Student: What are the two sequences?

The target, a putative thioesterase from Gammaproteobacteria: MNLLIRLFWILLSRRKEPQCGAFDTLRVRSRVYPNDLDLNMHVNNGRFLTFADLGRVDWFFRSGAWGVARKKGFIPVIGDVNARFIRQLKAFDRFYVETRLLGWDDKWAFLEHKILDKNDRVAGLIVVRGMFWSKKHGGLKPVDLIKATGNATEQQHLESPALPEWVEKWRETLDSLSATARKEKEIQRSLEDR

The starting nanobody, numbered sequentially rather than by an antibody scheme: QVKLEESGGGLVQAGRSLRLSCAASEHTDDIVFMGWFRQAPGKERESVAVILIDFGITSYADSVKGRFTISRDNAKKTLYLQMNSLKPEDTAVYYCAAVTPSYGGDSSWGQGTQVTVSS

Predicted structure:
Amino acid sequence: MNLLIRLFWILLSRRKEPQCGAFDTLRVRSRVYPNDLDLNMHVNNGRFLTFADLGRVDWFFRSGAWGVARKKGFIPVIGDVNARFIRQLKAFDRFYVETRLLGWDDKWAFLEHKILDKNDRVAGLIVVRGMFWSKKHGGLKPVDLIKATGNATEQQHLESPALPEWVEKWRETLDSLSATARKEKEIQRSLEDR
Amino acid sequence: QVKLEESGGGLVQAGRSLRLSCAASEHTDDIVFMGWFRQAPGKERESVAVILIDFGITSYADSVKGRFTISRDNAKKTLYLQMNSLKPEDTAVYYCAAVTPSYGGDSSWGQGTQVTVSS
């Protein structure tokens, strides 16, 4: 896959430095290639989500989260994505993905990805909620992951920052969606018990 | 730091095959990605093939897709590049590289091995 090569090159090109802080904003640079385009010669909207993957994996590596989770047999899982498409990107445009941890609850971590054009204008705004998960242990609580990386300072008390208001509203909407999914499952089970 | 040592380069006729090897030692359990790069005279270094170790997922540059195969012997911690149907355009120094997570350290590169394809 073309994106694996881009990711490999990004990781090979990083400077030698200490592990980043959990709340640092990390930036990666990439470029639009012809295989990223739709029939209108603009970046496919779904491709913005794969561009966010570049930033997310870079954050996993530089924060120490990947190393900790991998040793315990956990894999990253994305539960939900909210995406806002603002500006188009064209063939061979340079772009950046900025990634930062917004916060967490008892189950989910929230990461923000800004896709920026060469002039630092926002082309896409993406928020994911996800976790590290294993079949043996279920979801790894975000606070436990952060503790295990040593990424938080002692002064932070390891409490989540307040999520942006719109993220809180989005989270509430997802809870309602989960309730709807449970009702649909109950209806199906009732029909099958006839 | 991971130590990488390439071998298997040389002079070969167009249309023939070569197999490059990259032996990894020290901290090999921490490797997440391995891959091959190449650099022709007067050109920038370019990616050839990459493997994500944990999942065995591979990706290839378009110029080598269908001709080159990347693989790894997990027991020997050795990366291979099987290069079939070689062309003069494949002439370059080939480098092995490895990426480890979360040490604040640099990625590791081998010293390179010369591949020359004659017409």

And where do they meet?

Tutor: On a largely hydrophobic helical surface of the target, including Leu4, Ile5, Phe8, Trp9, Leu11, Leu12, Phe61 and Trp66, with Arg70 alongside. Every structure and binding effect here is computed, not measured.

Student: The first mutant changes the binder's Gly35 to Asn, Ser102 to Val and Gly104 to Lys. What happens?

Tutor: Gly35 grazes target Phe8, Ser102 grazes Phe61, and Gly104 shares a backbone hydrogen bond with Glu17. The predicted effect is strongly negative, with no reliable pose. Either glycine may lack room for a side chain.

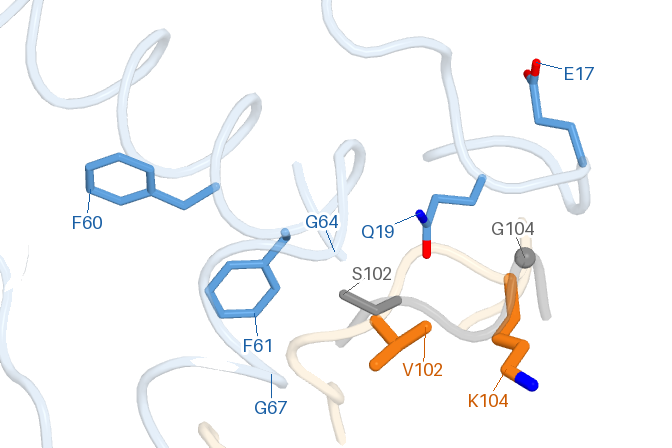
Gly104 to Lys and Ser102 to Val, overlaid on the earlier pose near target Glu17 and Phe61, with old side chains gray, new ones orange and target residues blue. The close-ups each come from a single predicted structure, whose polar contacts are dashed; some don't hold up in repeat predictions, and the text doesn't count them.

Student: What about Val99 to Ile, Pro101 to Asp and Ser102 to Thr?

Tutor: In CDR3, Val99 packs against target Phe8, Leu11, Leu12 and Phe61, and Pro101 against Phe61 and Trp66. Predicted binding is about unchanged, so the start remains the incumbent. Ile99 and Thr102 keep the old contacts. Asp101 trades aromatic packing for Gly67 contact and an Arg70 salt bridge, perhaps an even exchange.

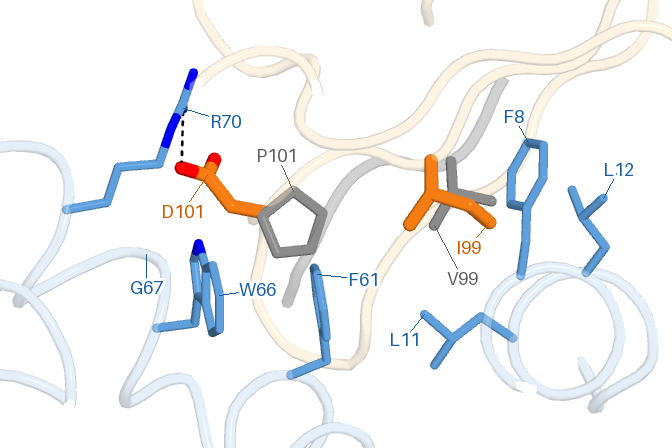
Val99 to Ile and Pro101 to Asp, with target Phe8, Phe61 and Arg70.

Student: And Ile57 to Leu with Tyr103 to Pro?

Tutor: Ile57, in CDR2, rests on target Leu4, while Tyr103 has no lasting partner. This mutant outperforms in silico and becomes the incumbent. Leu57 only brushes Leu4, but Pro103 meets Gln19, Arg62 and Gly64, and binder Asp106 gains a salt bridge to Lys16. Proline may stiffen CDR3 helpfully, though neither replacement is tested alone.

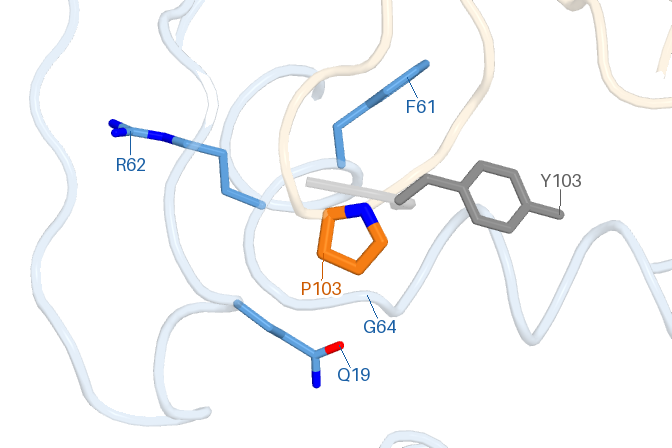
Tyr103 to Pro, with the old binder overlaid on the new pose, near target Gln19, Arg62 and Gly64.

Student: Then Leu57 to Arg, Pro101 to Val and Ser102 to Thr?

Tutor: Leu57 brushes target Leu4, Pro101 lies against Phe61, Trp66 and Gly67, and Ser102 skims Arg14 and Phe61. The modelled interaction holds level, and the incumbent stays. Valine reproduces proline's packing, while the other two positions remain peripheral.

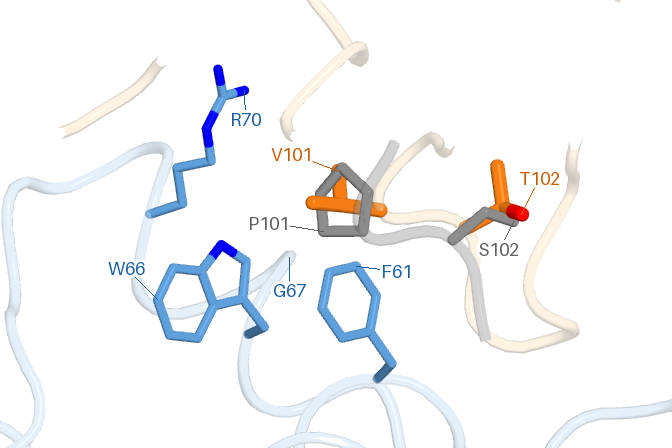
Pro101 to Val and Ser102 to Thr, near target Phe61 and Trp66.

Student: How about Ala98 to Asp and Ser102 to His?

Tutor: Ala98 just reaches target Leu12, and Ser102 still skims Arg14 and Phe61. The pair is predicted to impair binding severely, leaving no trustworthy pose. Burying a charge near the hydrophobic helix could be costly, as could histidine's bulk.

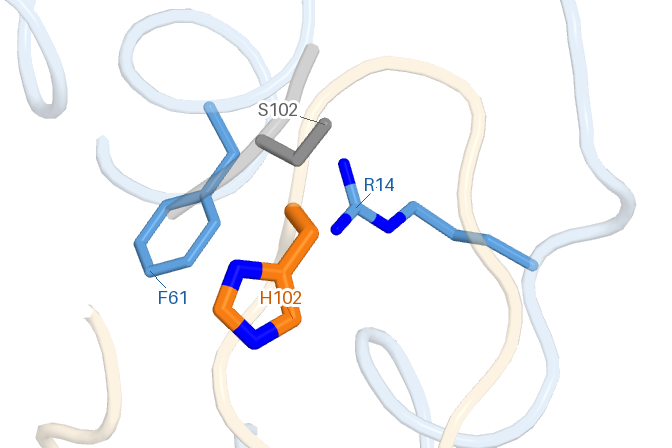
Ser102 to His, overlaid on the earlier pose near target Arg14 and Phe61.

Student: Suppose we combine Leu57 to Arg, Val99 to Ile and Pro101 to Val.

Tutor: Positions 57 and 101 start as before, and Val99 now contacts target Phe8, Leu11 and Leu12. The modelled interaction gets stronger, and all three are carried forward. Ile99 also reaches Phe61, which Val101 leaves, while binder Val32 and Leu52 pick up Trp66. Isoleucine's extra carbon may fill space better, but each replacement has already appeared in a neutral mutant, so context seems to matter.

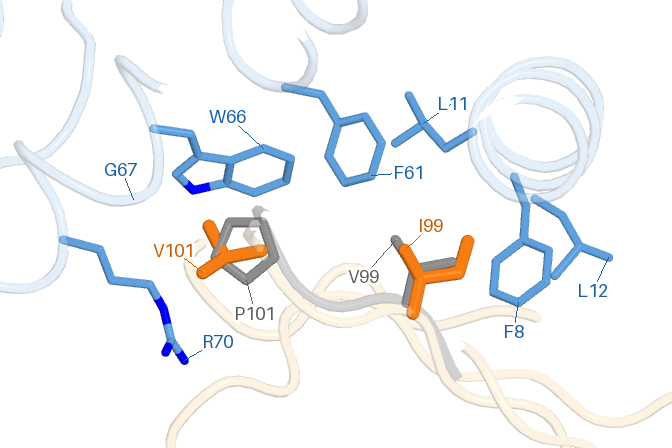
Val99 to Ile and Pro101 to Val, with target Phe8, Phe61 and Trp66.

Student: What of Ser102 to Thr with Gly105 to Ala?

Tutor: Ser102 grazes target Phe61, and Gly105 makes a backbone hydrogen bond with Arg15. The predicted effect is neutral, so neither is kept. Both contacts survive, suggesting the added methyl groups fit but contribute little.

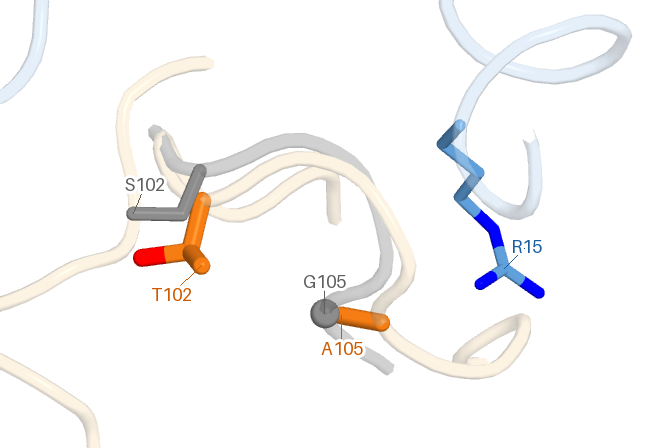
Gly105 to Ala and Ser102 to Thr, with target Arg15.

Student: And Phe55 to Pro, Ser59 to Trp and Ser107 to Glu?

Tutor: Phe55 touches target Pro76, and Ser107 touches Arg15. Ser59 hydrogen-bonds to Asn2 and nestles against Leu4 and Ile5. This mutant underperforms badly in silico, without a dependable pose. Tryptophan may overcrowd serine's spot, or proline may distort CDR2.

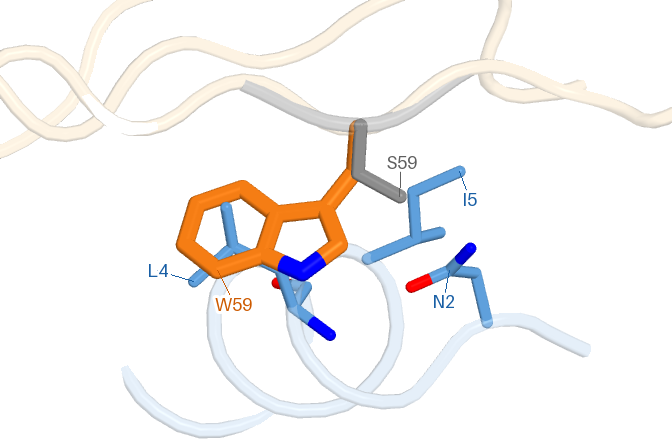
Ser59 to Trp, overlaid on the earlier pose near target Asn2, Leu4 and Ile5.

Student: What do Val50 to Ile and Gly104 to Gln do?

Tutor: Val50 sits on target Leu4, Ile5 and Phe8, and Gly104 hydrogen-bonds to the backbone of Arg15 and Glu17. The mutant is expected to be a much weaker binder. Ile50 keeps the same partners, but Gln104 leans on Lys16 and Glu17 without those bonds. Glycine's flexibility may be what allows the backbone pairing.

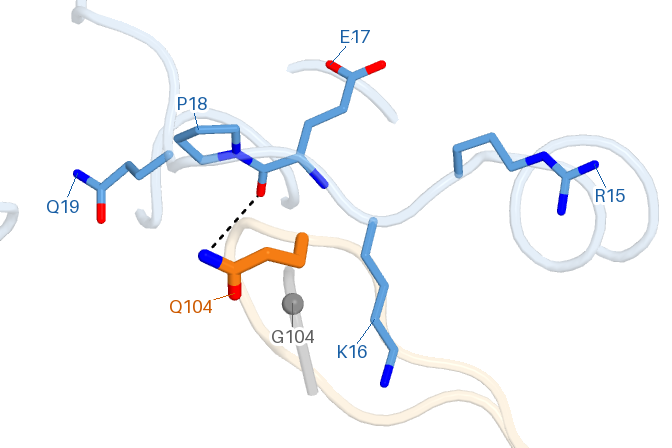
Gly104 to Gln, beside target Arg15, Lys16 and Glu17.

Student: How do Phe33 to Leu and Phe55 to Gly fare?

Tutor: Phe33, in CDR1, covers target Leu4, Leu7, Phe8 and Leu11, while Phe55 touches Pro76. The pair is predicted to improve binding, giving a new incumbent. Leu33 keeps only Phe8 and Gly55 has no steady partner, but binder Phe37 regains Leu12 and Val101 reaches Phe61. Shedding bulk may let the nanobody settle better, though the contacts don't fully explain the gain.

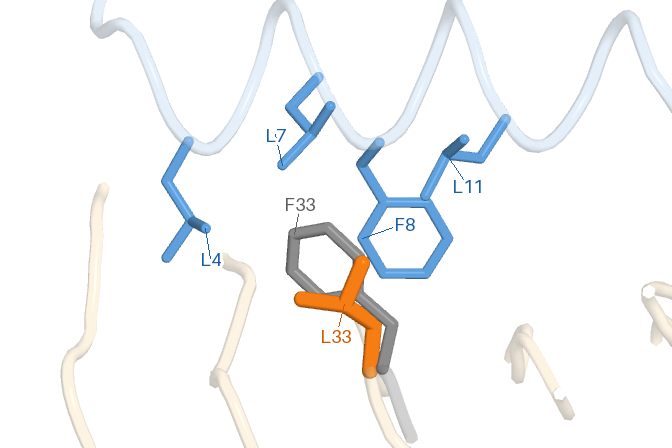
Phe33 to Leu, with target Leu4, Leu7, Phe8 and Leu11.

Student: What if we change Leu33 to Arg and Gly105 to Ala?

Tutor: Leu33 packs against target Phe8, and Gly105 now grazes Phe61. The modelled interaction gets far weaker, and no convincing pose emerges. Since Ala105 is tolerated in an earlier design, a charge against the hydrophobic helix is the likelier cause.

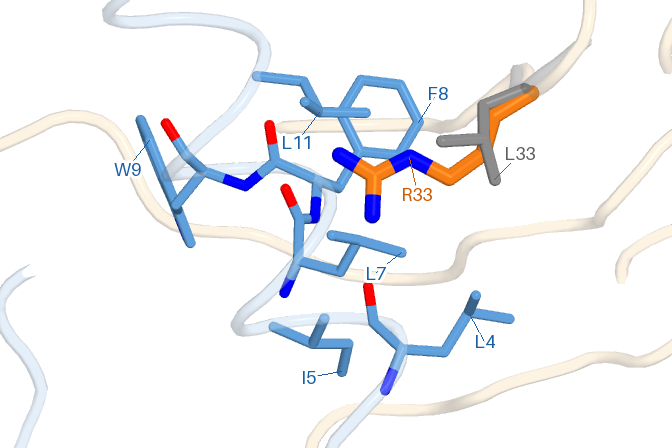
Leu33 to Arg, overlaid on the earlier pose near target Phe8 and Leu11.

Student: And Val32 to Ile, Ile53 to Val and Val101 to Asp?

Tutor: Val32 contacts target Trp66 and Arg70, Ile53 brushes Arg70, and Val101 lies on Phe61, Trp66 and Gly67. The predicted effect is sharply negative, with the pose uncertain. Aspartate may sacrifice hydrophobic packing, but an earlier neutral mutant carries it, so the other replacements or the changed surroundings probably matter.

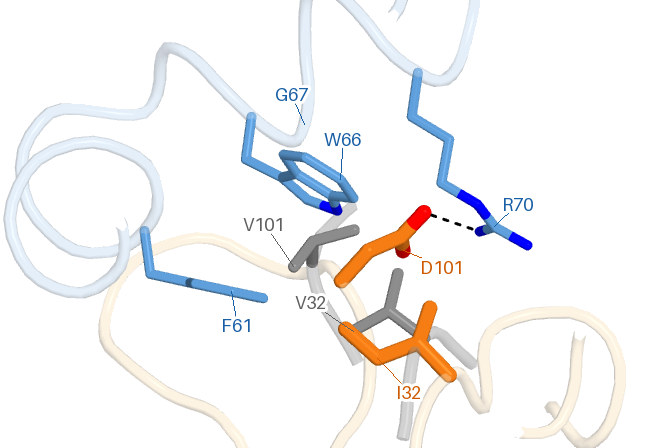
Val101 to Asp and Val32 to Ile, near target Phe61, Trp66 and Arg70.

Student: What about Val50 to Trp and Asp54 to Trp?

Tutor: Val50 sits on target Leu4, Ile5 and Phe8, and Asp54 forms a salt bridge with Arg70. This is expected to be a far weaker binder, with no credible pose. Trp50 probably cannot fit, and Trp54 cannot supply the negative charge.

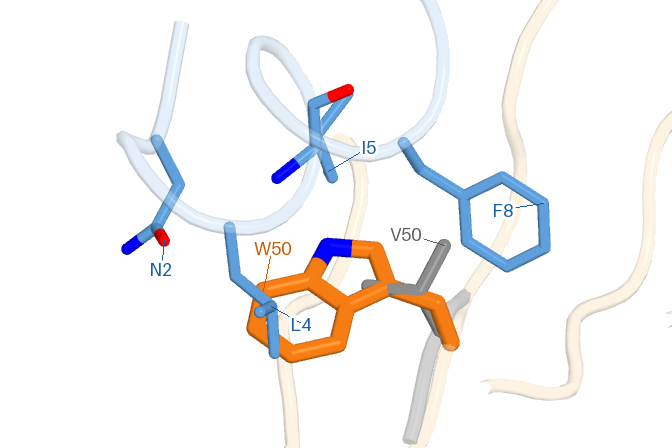
Val50 to Trp, overlaid on the earlier pose near target Leu4, Ile5 and Phe8.

Student: Then Leu33 to Arg, Val101 to Ile and Asp106 to Glu?

Tutor: Leu33 and Val101 have the partners just described, and Asp106 hydrogen-bonds to the backbone of target Lys16. The mutant underperforms heavily in silico and lacks a reliable pose. Arg33 is again suspect, its companions being conservative, though it never appears alone.

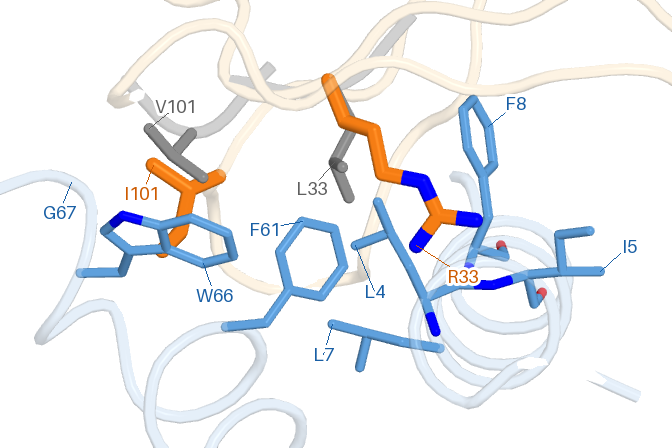
Leu33 to Arg and Val101 to Ile, overlaid on the earlier pose near target Phe8, Phe61 and Trp66.

Student: And Met34 to Ile, Ala98 to Tyr and Gly105 to Ile?

Tutor: Met34 and Ala98 lightly touch target Phe8, and Gly105 grazes Phe61. These are predicted to impair binding greatly. The new side chains merely skim Phe8, Leu12 and Arg15 respectively, and binder Val101 loses Phe61. Added bulk may push CDR3 out of place.

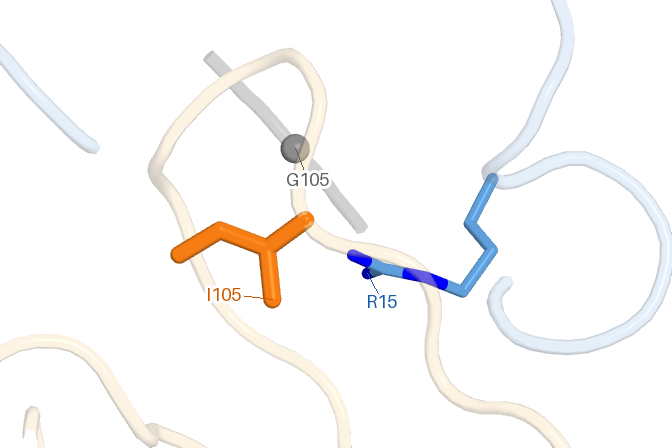
Gly105 to Ile, with the old binder overlaid on the new pose, near target Arg15.

Student: Which design comes out best?

Tutor: The incumbent carrying Leu33, Gly55, Arg57, Ile99, Val101 and Pro103. Its interface is confidently modelled, and it is expected to be a much stronger binder than the start.

Its sequence: QVKLEESGGGLVQAGRSLRLSCAASEHTDDIVLMGWFRQAPGKERESVAVILIDGGRTSYADSVKGRFTISRDNAKKTLYLQMNSLKPEDTAVYYCAAITVSPGGDSSWGQGTQVTVSS

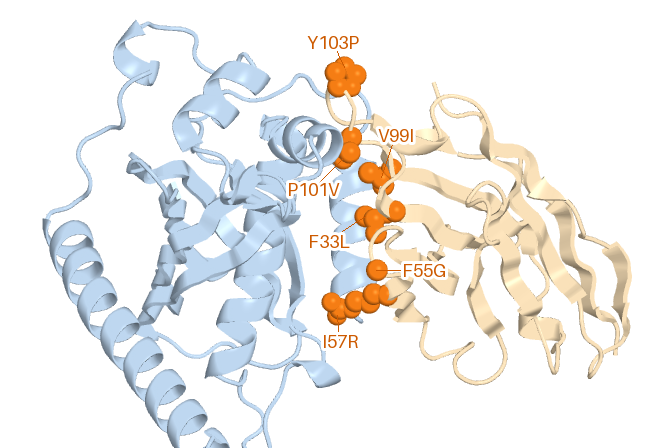
The final complex, with the target pale blue, the binder pale orange and side chains differing from the start as orange spheres.

Student: So what does this target want?

Tutor: The predictions favor moderately sized hydrophobic side chains, with binder Leu33, Val50 and Ile99 against the target's Phe8 helix and Val101 against Phe61 and Trp66. Framework Phe37 and Trp109 add aromatic cover over Leu12. At the edges, they favor keeping Asp54 for target Arg70, small polar Ser59 for Asn2, and Pro103 and Gly104 in CDR3. Judging from combined replacements, they disfavor charge at binder positions 33 and 98, and bulk at 50, 59, 98, 104 and 105.